Designing a minibinder against an Actinomadura STAS domain-containing protein

Target sequence: MNPIPARDTRTGPSGSKFAGRMDHKVVALRGEIDIATTPALRERLNDALGSRARSPRRLIIDLSGVTFCDASGLALLIGTQRRARLLGTRVSLVAPRSQVVKLLQITGLRRSLTVHATLTTAINEQPSTTTKSAQGVRRVPSARAQPPSAG

Starting binder: PRRRRFLRRRLLREVVELLIPFVFGDEEAFGVDGFDAAEVRFSKILKQNADDPDVIEFFRSVARRSRNSSFRSILRRVFRRFNA

Computed backbone of the complex, before any changes:
């Protein structure tokens, strides 16, 4: 009989952890993302996505440790996003360095991917906090003056 | 300049699209004609964007680091012709 290690900390008699999807999962990539490294990185990203029954709601790919990315690295990210979409998982990128940002810009893929400056921002990002009521909707009729411009 | 950026963006995106099968281990879908078409397409992009170091790096590092010798050879030939 195997001892029941830290996995027993998964509680819930009906496996509430099994019944609910994880809110997010973070995968930190490091070094270079290119054709030589993508087989191992693909496996890590696929494991984080899991299967349809066990996929997280969001996959957050932390790129802060990535020193280089090329066309094959972008193909890895896009292919992962497509697989994630089939599983109902949204993909976000965190803290890409300037070289990666430039590649996303020149390919137009920046618009296809959600990018955050920090992991905290990515984790706190919500597509909608409510079903329909727009949280933070400034009663448009009461916003006669310019709405607050954050910039 | 806006039209040029749109065409460049589209072409580079096509390169990324061509690479997805390689990255995910589905290289058989590429075929011999796929390699020839990729070479023509990559050469065109490099010629049209010779003044953009980000585009040059986009292709050069793939060719330098590829384990697939056929794909790497195509990109190296394209890059050499562009630099010559």
């Amino acid at each position: 009989m195997n001892p029941i290690p830290a996995r027993d900390t998964r509680t819930g008699p009906s496996g509430s952890k099994f019944a609910g999807r994880m809110d997010h999962k973070v995968v930190a990539l490091r070094g270079e993302i290119d054709i030589a490294t993508t087989p191992a990185l693909r496996e890590r990203l696929n494991d984080a996505l899991g299967s349809r029954a066990r996929s997280p709601r969001r996959l957050i790919i932390d790129l802060s440790g990535v020193t280089f990315c090329d066309a094959s690295g972008l193909a890895l990210l896009i292919g992962t996003q497509r697989r994630a979409r089939l599983l109902g998982t949204r993909v976000s990128l965190v803290a890409p360095r300037s070289q990666v940002v430039k590649l996303l810009q020149i390919t137009g893929l920046r618009r296809s991917l959600t990018v955050h400056a920090t992991l905290t921002t990515a984790i706190n990002e919500q597509p909608s906090t409510t079903t329909k009521s727009a949280q933070g909707v400034r009663r448009v009729p009461s916003a006669r003056a310019q709405p607050p411009s954050a910039g | 300049p806006r039209r040029r950026r749109f065409l460049r963006r589209r072409l580079l995106r096509e390169v990324v699209e061509l690479l997805i099968p390689f990255v995910f281990g589905d290289e058989e879908a590429f075929g011999v004609d796929g390699f020839d078409a990729a070479e023509v397409r990559f050469s065109k992009i490099l010629k049209q964007n010779a003044d953009d170091p980000d585009v040059i790096e986009f292709f050069r590092s793939v060719a330098r680091r590829s384990r697939n010798s056929s794909f790497r050879s195509i990109l190296r030939r394209v890059f050499r012709r562009f630099n010559a």

Every structure and binding effect described here comes from computation, and none has been measured.

Round 1. V16Y+F22W+F24K alters the binder's first helix, where V16 rests on target L74, A75 and L109, F22 grazes target I35, and F24 lies against target R42, L76 and G79. Predicted binding drops sharply relative to the starting design, our first incumbent. No reliable pose emerges. Tyrosine may crowd the small site at 16, and lysine puts positive charge near the target's R42, but the effects cannot be separated.

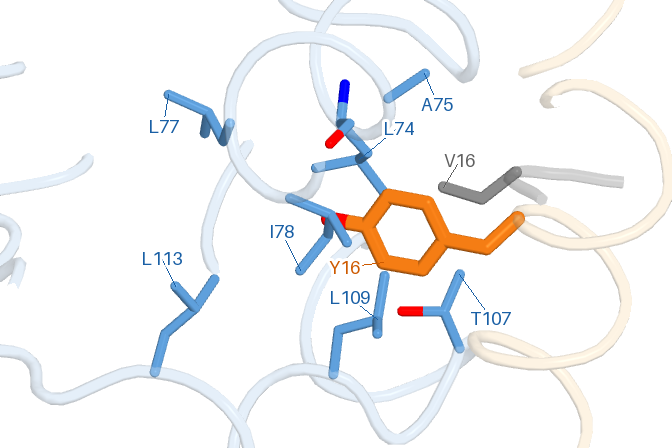
V16Y laid onto the earlier pose near target L74, A75 and L109, with the old side chain gray, the new one orange and target residues blue. These views use one predicted model apiece and draw its polar contacts as dashes; the text counts only contacts that most of the models share.

Round 2. In L12F+F58M+R65F, binder L12 starts out on target I106 and T107, F58 on target A71, L103 and T107, and R65 in salt bridges with target E32 and D34. The combination is predicted to strongly disfavor binding, and the complex is too uncertain to read. Phenylalanine cannot pair with acidic side chains, which is one plausible cost alongside the reshaped hydrophobic contacts.

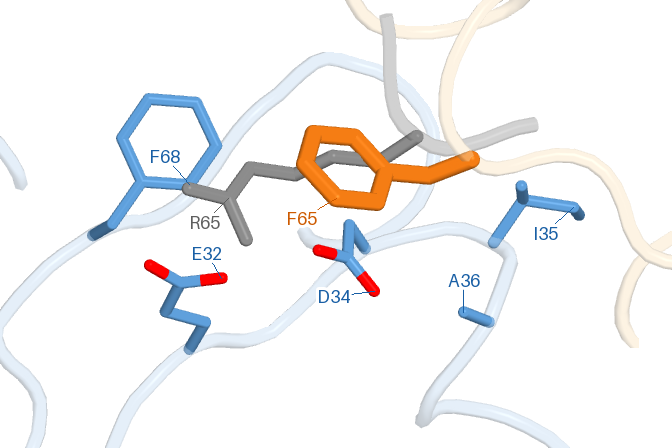
R65F beside target E32, D34 and F68.

Round 3. I20V shortens a binder side chain that touches target A75 and I78. Against the incumbent, it is predicted to bind about equally well, and it is not kept. Valine holds on to A75 but loses I78, so the extra reach of isoleucine seems to matter little.

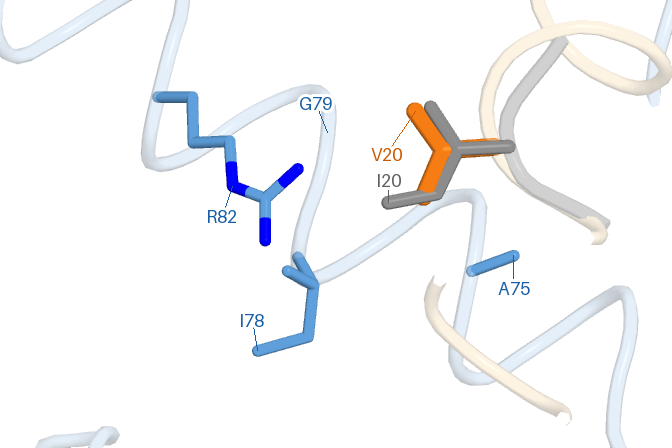
I20V near target A75 and I78.

Round 4. E17R+F22Y+R65Q+S66P involves the binder's salt bridges from E17 to target R82 and from R65 to target E32 and D34, plus F22 and S66, both beside target I35. We'd expect this variant to bind far more weakly than the incumbent. It has no dependable pose. Reversing the charge facing R82 and neutralizing the one facing the acidic loop could both hurt, as could proline's constraint on the backbone.

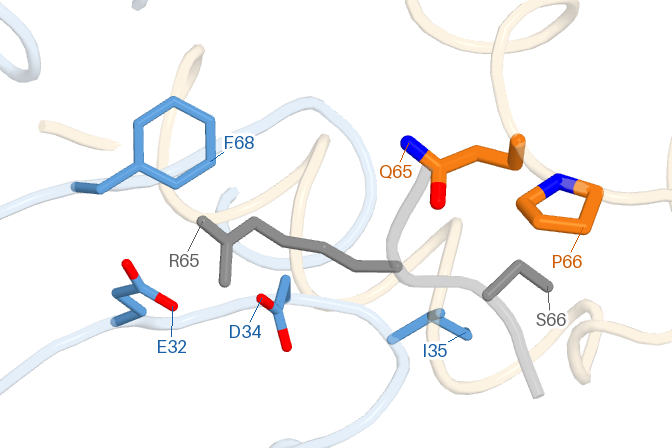
R65Q and S66P laid onto the earlier pose near target E32, D34 and I35.

Round 5. F59L changes a residue in the binder's third helix that has no steady contact with the target. With this substitution, the binder is predicted to bind more strongly, and it becomes the incumbent. L59 is no more a contact residue than F59 was, yet binder L12 gains target A71 and L74, binder R13 moves from target L109 to T107, and binder R9 leaves target T107 and G108. The effect is presumably indirect, perhaps through how the binder's helices settle together.

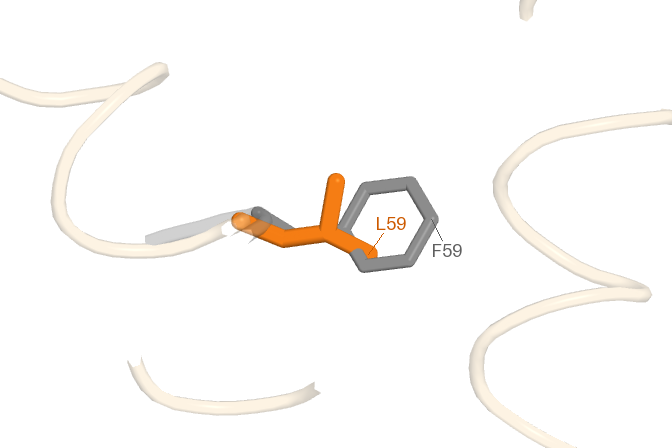
F59L, with the old binder laid onto the new pose and no target residue close enough to draw.

Round 6. V16Y+L19N+I20F+S66H replaces binder V16, L19 and I20, which together cover target A71, L74, A75 and I78, and binder S66, which touches target I35. Modelled binding falls far below the incumbent's, with no trustworthy pose. Aromatic rings may be too bulky against this stretch of target helix, and asparagine is a poor partner for an alanine methyl group.

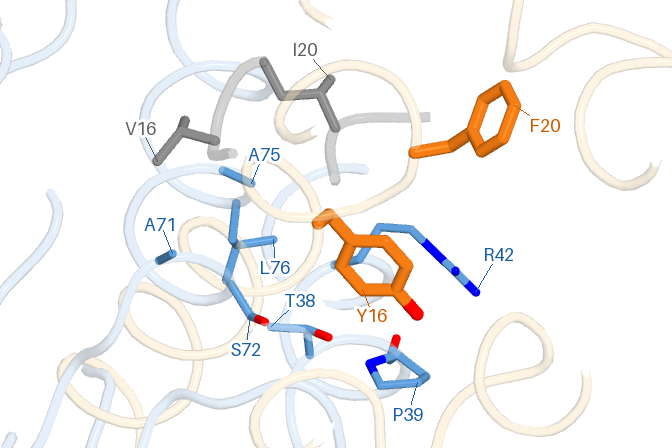
V16Y and I20F laid onto the earlier pose near target A71, S72, A75 and L76.

Round 7. R4K+F24M+V62F alters binder R4, which brushes target F68, F24, on target R42, L76 and G79, and V62, on target I35. Together they weigh heavily against predicted binding. K4 has no steady contact. M24 keeps L76 and G79 and reaches target R83, with a backbone hydrogen bond, but loses R42, while F62 only skims target D70, A71 and S72. Binder L12 also gives up A71 and L74, so the seating gained in round 5 appears to be undone.

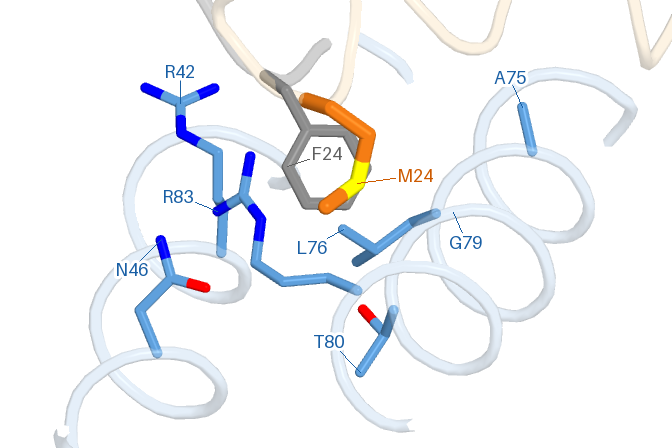
F24M among target R42, L76, G79 and R83.

Round 8. R13M+F24Q+R65M acts on binder R13, now on target T107, F24, on target R42, L76 and G79, and R65, now on target A36. The variant is predicted to bind much worse than the incumbent and cannot be placed with confidence. Glutamine offers a polar amide where a ring covered L76, a likely cost, though losing the arginines may matter too.

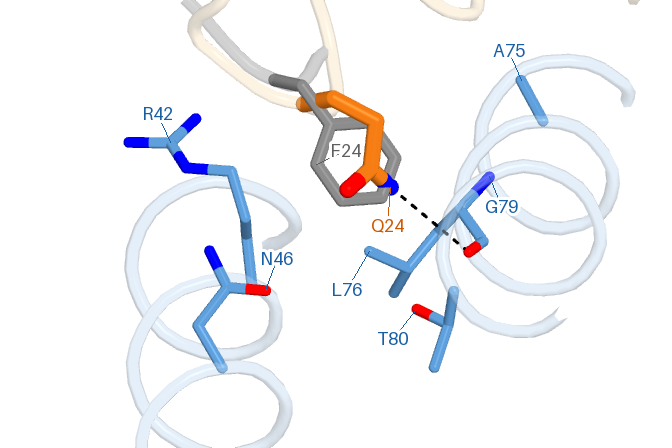
F24Q near target R42, L76 and G79.

Round 9. F6Y+R9W+F24L changes binder F6, which lies on target Q99 and L103, R9, on target I106, and F24, in its site around target L76. We'd expect far weaker binding than the incumbent's. No convincing pose remains to explain it. Leucine keeps position 24 hydrophobic but lacks a flat aromatic face, and the added bulk at 6 and 9 is an alternative explanation.

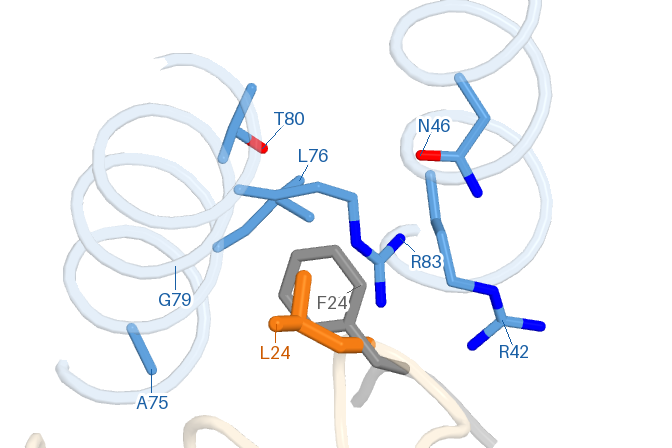
F24L beside target R42, L76 and G79.

Round 10. L12Y+R13G+V15T+F24L runs along the binder's first helix: L12 touches target A71, L74 and T107, R13 touches T107, V15 just reaches A71, and F24 covers target L76. Carrying these substitutions, the binder is predicted to hold the target much less strongly, and its position is unresolved. Glycine and threonine tend to weaken helices, and tyrosine may not fit where L12 sits.

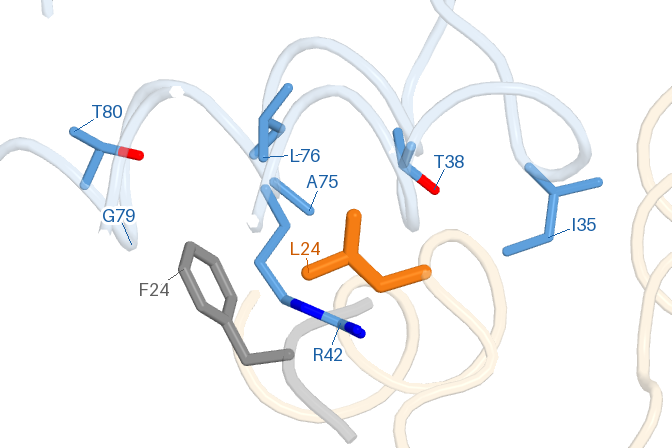
F24L laid onto the earlier pose near target R42, L76 and G79.

Round 11. In F24W+I56V+F58Y, binder F24 starts on target R42, L76 and G79, I56 has no steady target contact, and F58 lies on target D70 and A71. Predicted binding rises, and this variant becomes the incumbent. W24 keeps the old contacts, adds target N46, T80 and R83, and hydrogen-bonds to the L76 backbone. Y58 retains its packing and hydrogen-bonds to target S72, including its backbone, while V56 stays off the interface. Each new ring keeps an aromatic face and adds a polar group, which probably helps, though neither is tested alone.

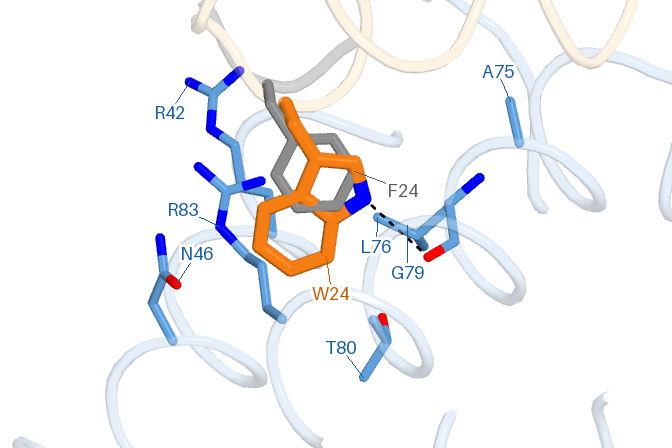
F24W among target R42, N46, L76, G79, T80 and R83.

Round 12. R9A trims a binder loop residue that rests on target I106. Its predicted influence on binding is neutral, and the incumbent stands. Alanine still touches I106, suggesting that this contact needs only the base of the side chain.

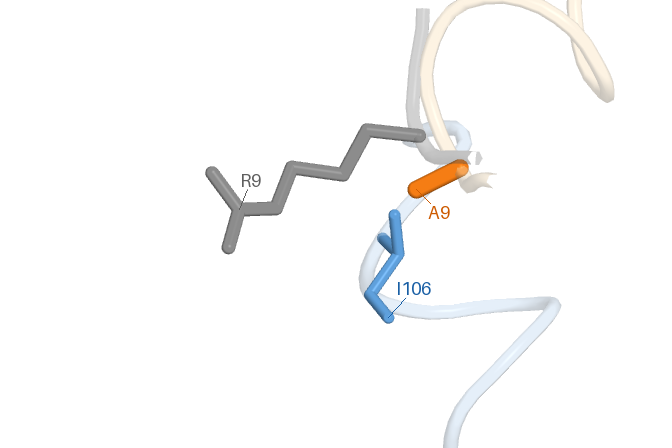
R9A beside target I106.

Round 13. V15Y+L19R+V62A changes binder V15, at the edge of target A71, L19, packed on A71, and V62, on target I35. Relative to the incumbent, it binds far worse in the prediction, and the pose shifts. Y15 finds no steady partner, R19 lies on target A71 and S72, and A62 moves to target F68. Binder L12 and Y58 both lose A71, and Y58 loses its bond to the S72 backbone. Larger side chains near A71, or a smaller one at 62, may unseat the binder.

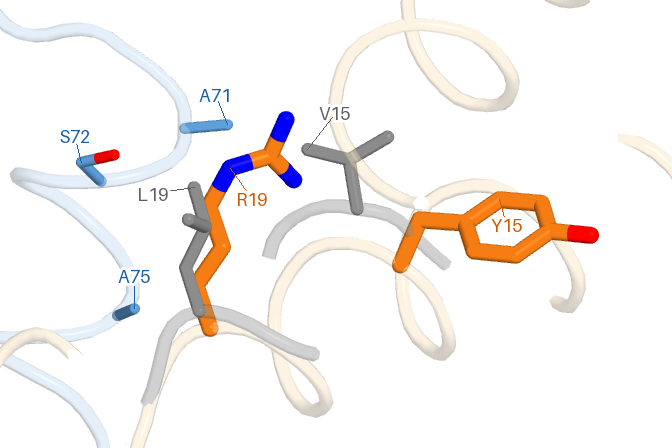
L19R and V15Y near target A71, S72 and A75.

Round 14. R9A+R10P+I20V+V62L involves binder R9, on target I106, R10, with no steady contact, I20, on target A75 and I78, and V62, on target I35. We'd expect stronger binding than the incumbent's, and all these substitutions carry forward. Each position keeps its partners, with P10 still off the interface. Binder R13 gains a hydrogen bond to the I106 backbone, and binder Y58 one to target D70. Since R9A and I20V were each neutral earlier, proline near the helix start or leucine against I35 may be responsible, but neither is isolated.

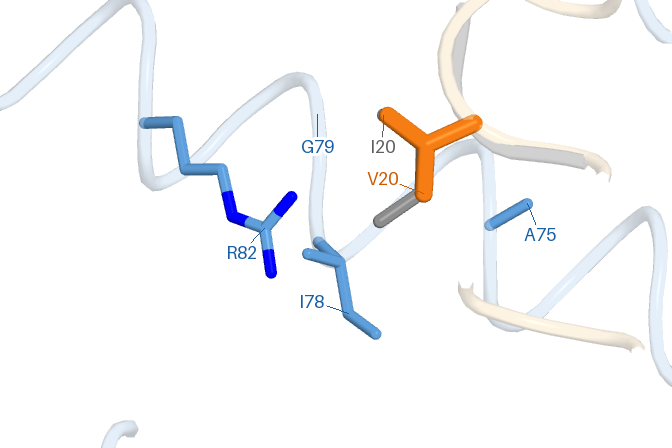
I20V beside target A75 and I78.

Round 15. L12M replaces a binder leucine nestled among target A71, L74, I106 and T107. The binder's predicted strength is essentially unchanged, and the incumbent stays. M12 keeps only A71 and T107, while binder F6 loses target L103 and binder V20 loses target I78. A flexible aliphatic chain seems acceptable here, although the thinner contacts do not explain the level result.

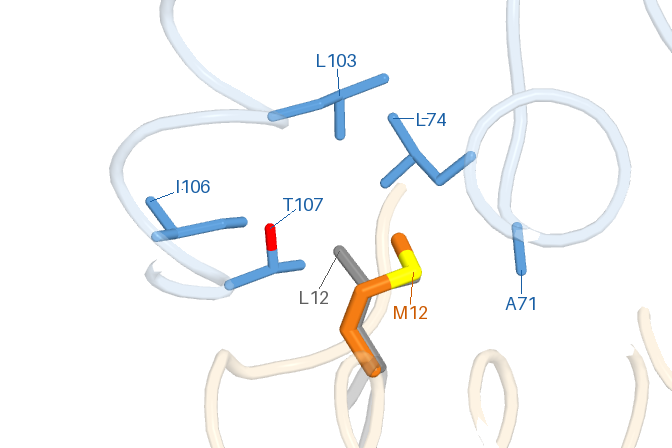
L12M among target A71, L74, I106 and T107.

Round 16. P1S+V15L+F42M changes binder P1 and F42, neither in steady contact with the target, and V15, which grazes target A71. Computed binding is flat, so the set is not adopted. L15 remains marginal, and S1 and M42 stay off the interface. Binder R3 picks up target F68, while binder L19 and Y58 lose some contact with target S72. These peripheral changes appear to be tolerated.

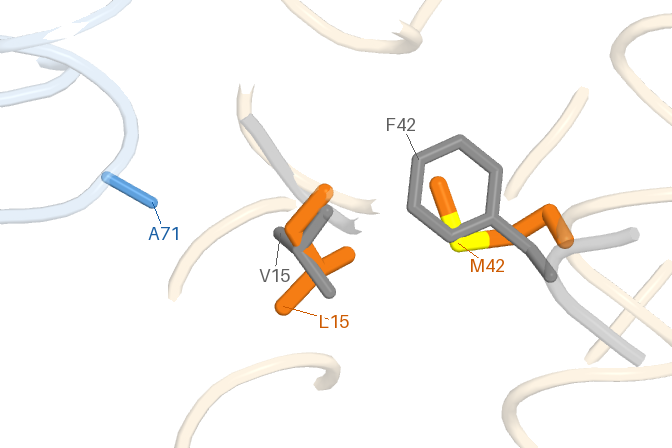
V15L and F42M, with target A71 drawn.

Round 17. A9W+R13M+V23Y alters binder A9, on target I106, R13, bonded to the I106 backbone, and V23, which sits among target T38, S72, A75 and L76 and makes a backbone hydrogen bond to target R42. The set is predicted to disfavor binding strongly. W9 still touches I106, but M13 keeps only its packing on target T107. Y23 hydrogen-bonds to T38 and packs on R42 and A75, yet loses S72, L76 and the backbone bond. The ring may be too large for valine's niche, though the missing bond at 13 could also contribute.

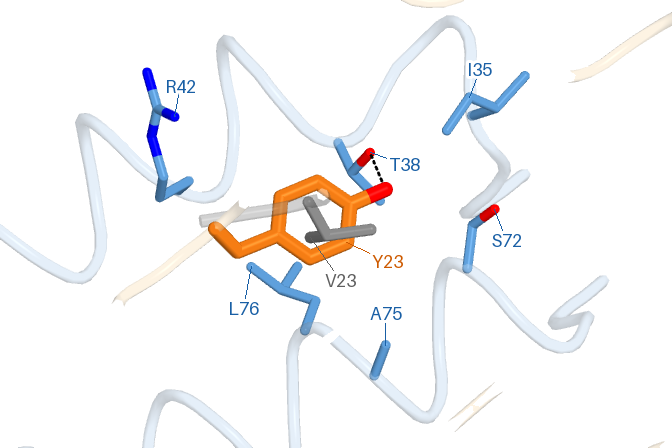
V23Y near target T38, R42, S72, A75 and L76.

Round 18. A9T+L19A+D26E+L62I changes binder A9, on target I106, L19, on target A71 and S72, D26, barely reaching target R83, and L62, on target I35. It is predicted to bind much worse than the incumbent. T9 keeps I106 and E26 forms a salt bridge with R83, but A19 only brushes target A75 and I62 scarcely meets I35. Binder Y58 loses its bond to target D70, and binder R65 its salt bridge to target D34. The new charge pair apparently cannot offset these losses.

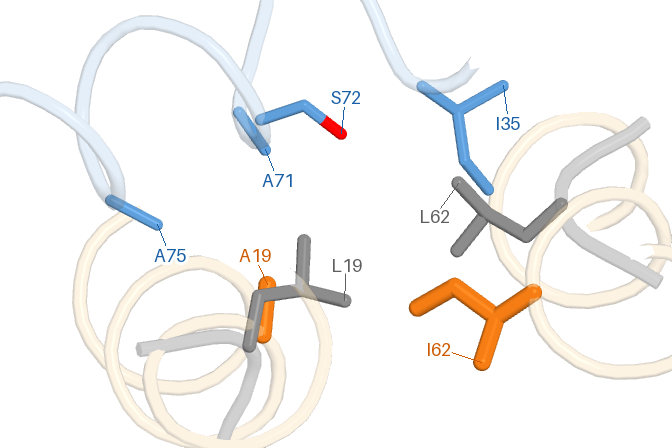
L19A and L62I near target I35, A71, S72 and A75.

The best design overall comes from round 14 and carries R9A+R10P+I20V+F24W+I56V+F58Y+F59L+V62L. It has a confidently modelled interface and is predicted to bind far better than the starting binder.

Final binder: PRRRRFLRAPLLREVVELLVPFVWGDEEAFGVDGFDAAEVRFSKILKQNADDPDVVEYLRSLARRSRNSSFRSILRRVFRRFNA

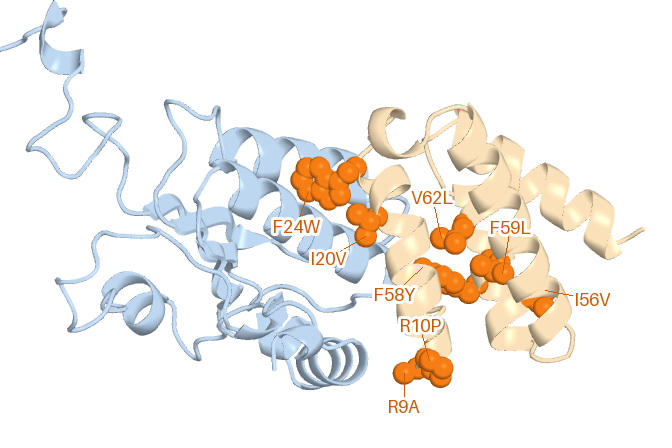
The whole final complex, with the target pale blue, the binder pale orange and side chains that differ from the start as orange spheres.

The predictions favor a binder that lays aliphatic side chains along the target helix from A71 to I78. Binder L12, V16, L19, V20 and V23 supply them, with methionine tolerated at 12 and isoleucine at 20. Tryptophan at binder 24 spans the site around target R42, L76 and R83, and tyrosine at 58 combines packing with hydrogen bonds to target D70 and S72. Around this core, the favored design puts F6 on target F68 and L103, L62 on target I35, and R13 on the target's I106 backbone. It also matches charges, pairing binder E17 with target R82 and binder R4 and R65 with target E32 and D34. Alanine suffices at binder 9, and leucine at 59 helps without steadily touching the target.

The predictions argue against aromatic rings at binder 12, 16, 20 or 23, a non-aromatic residue at 24, a small or polar one at 19, and removing the complementary charges. Those warnings all come from combined substitutions, so each is a tendency in the models rather than an isolated effect.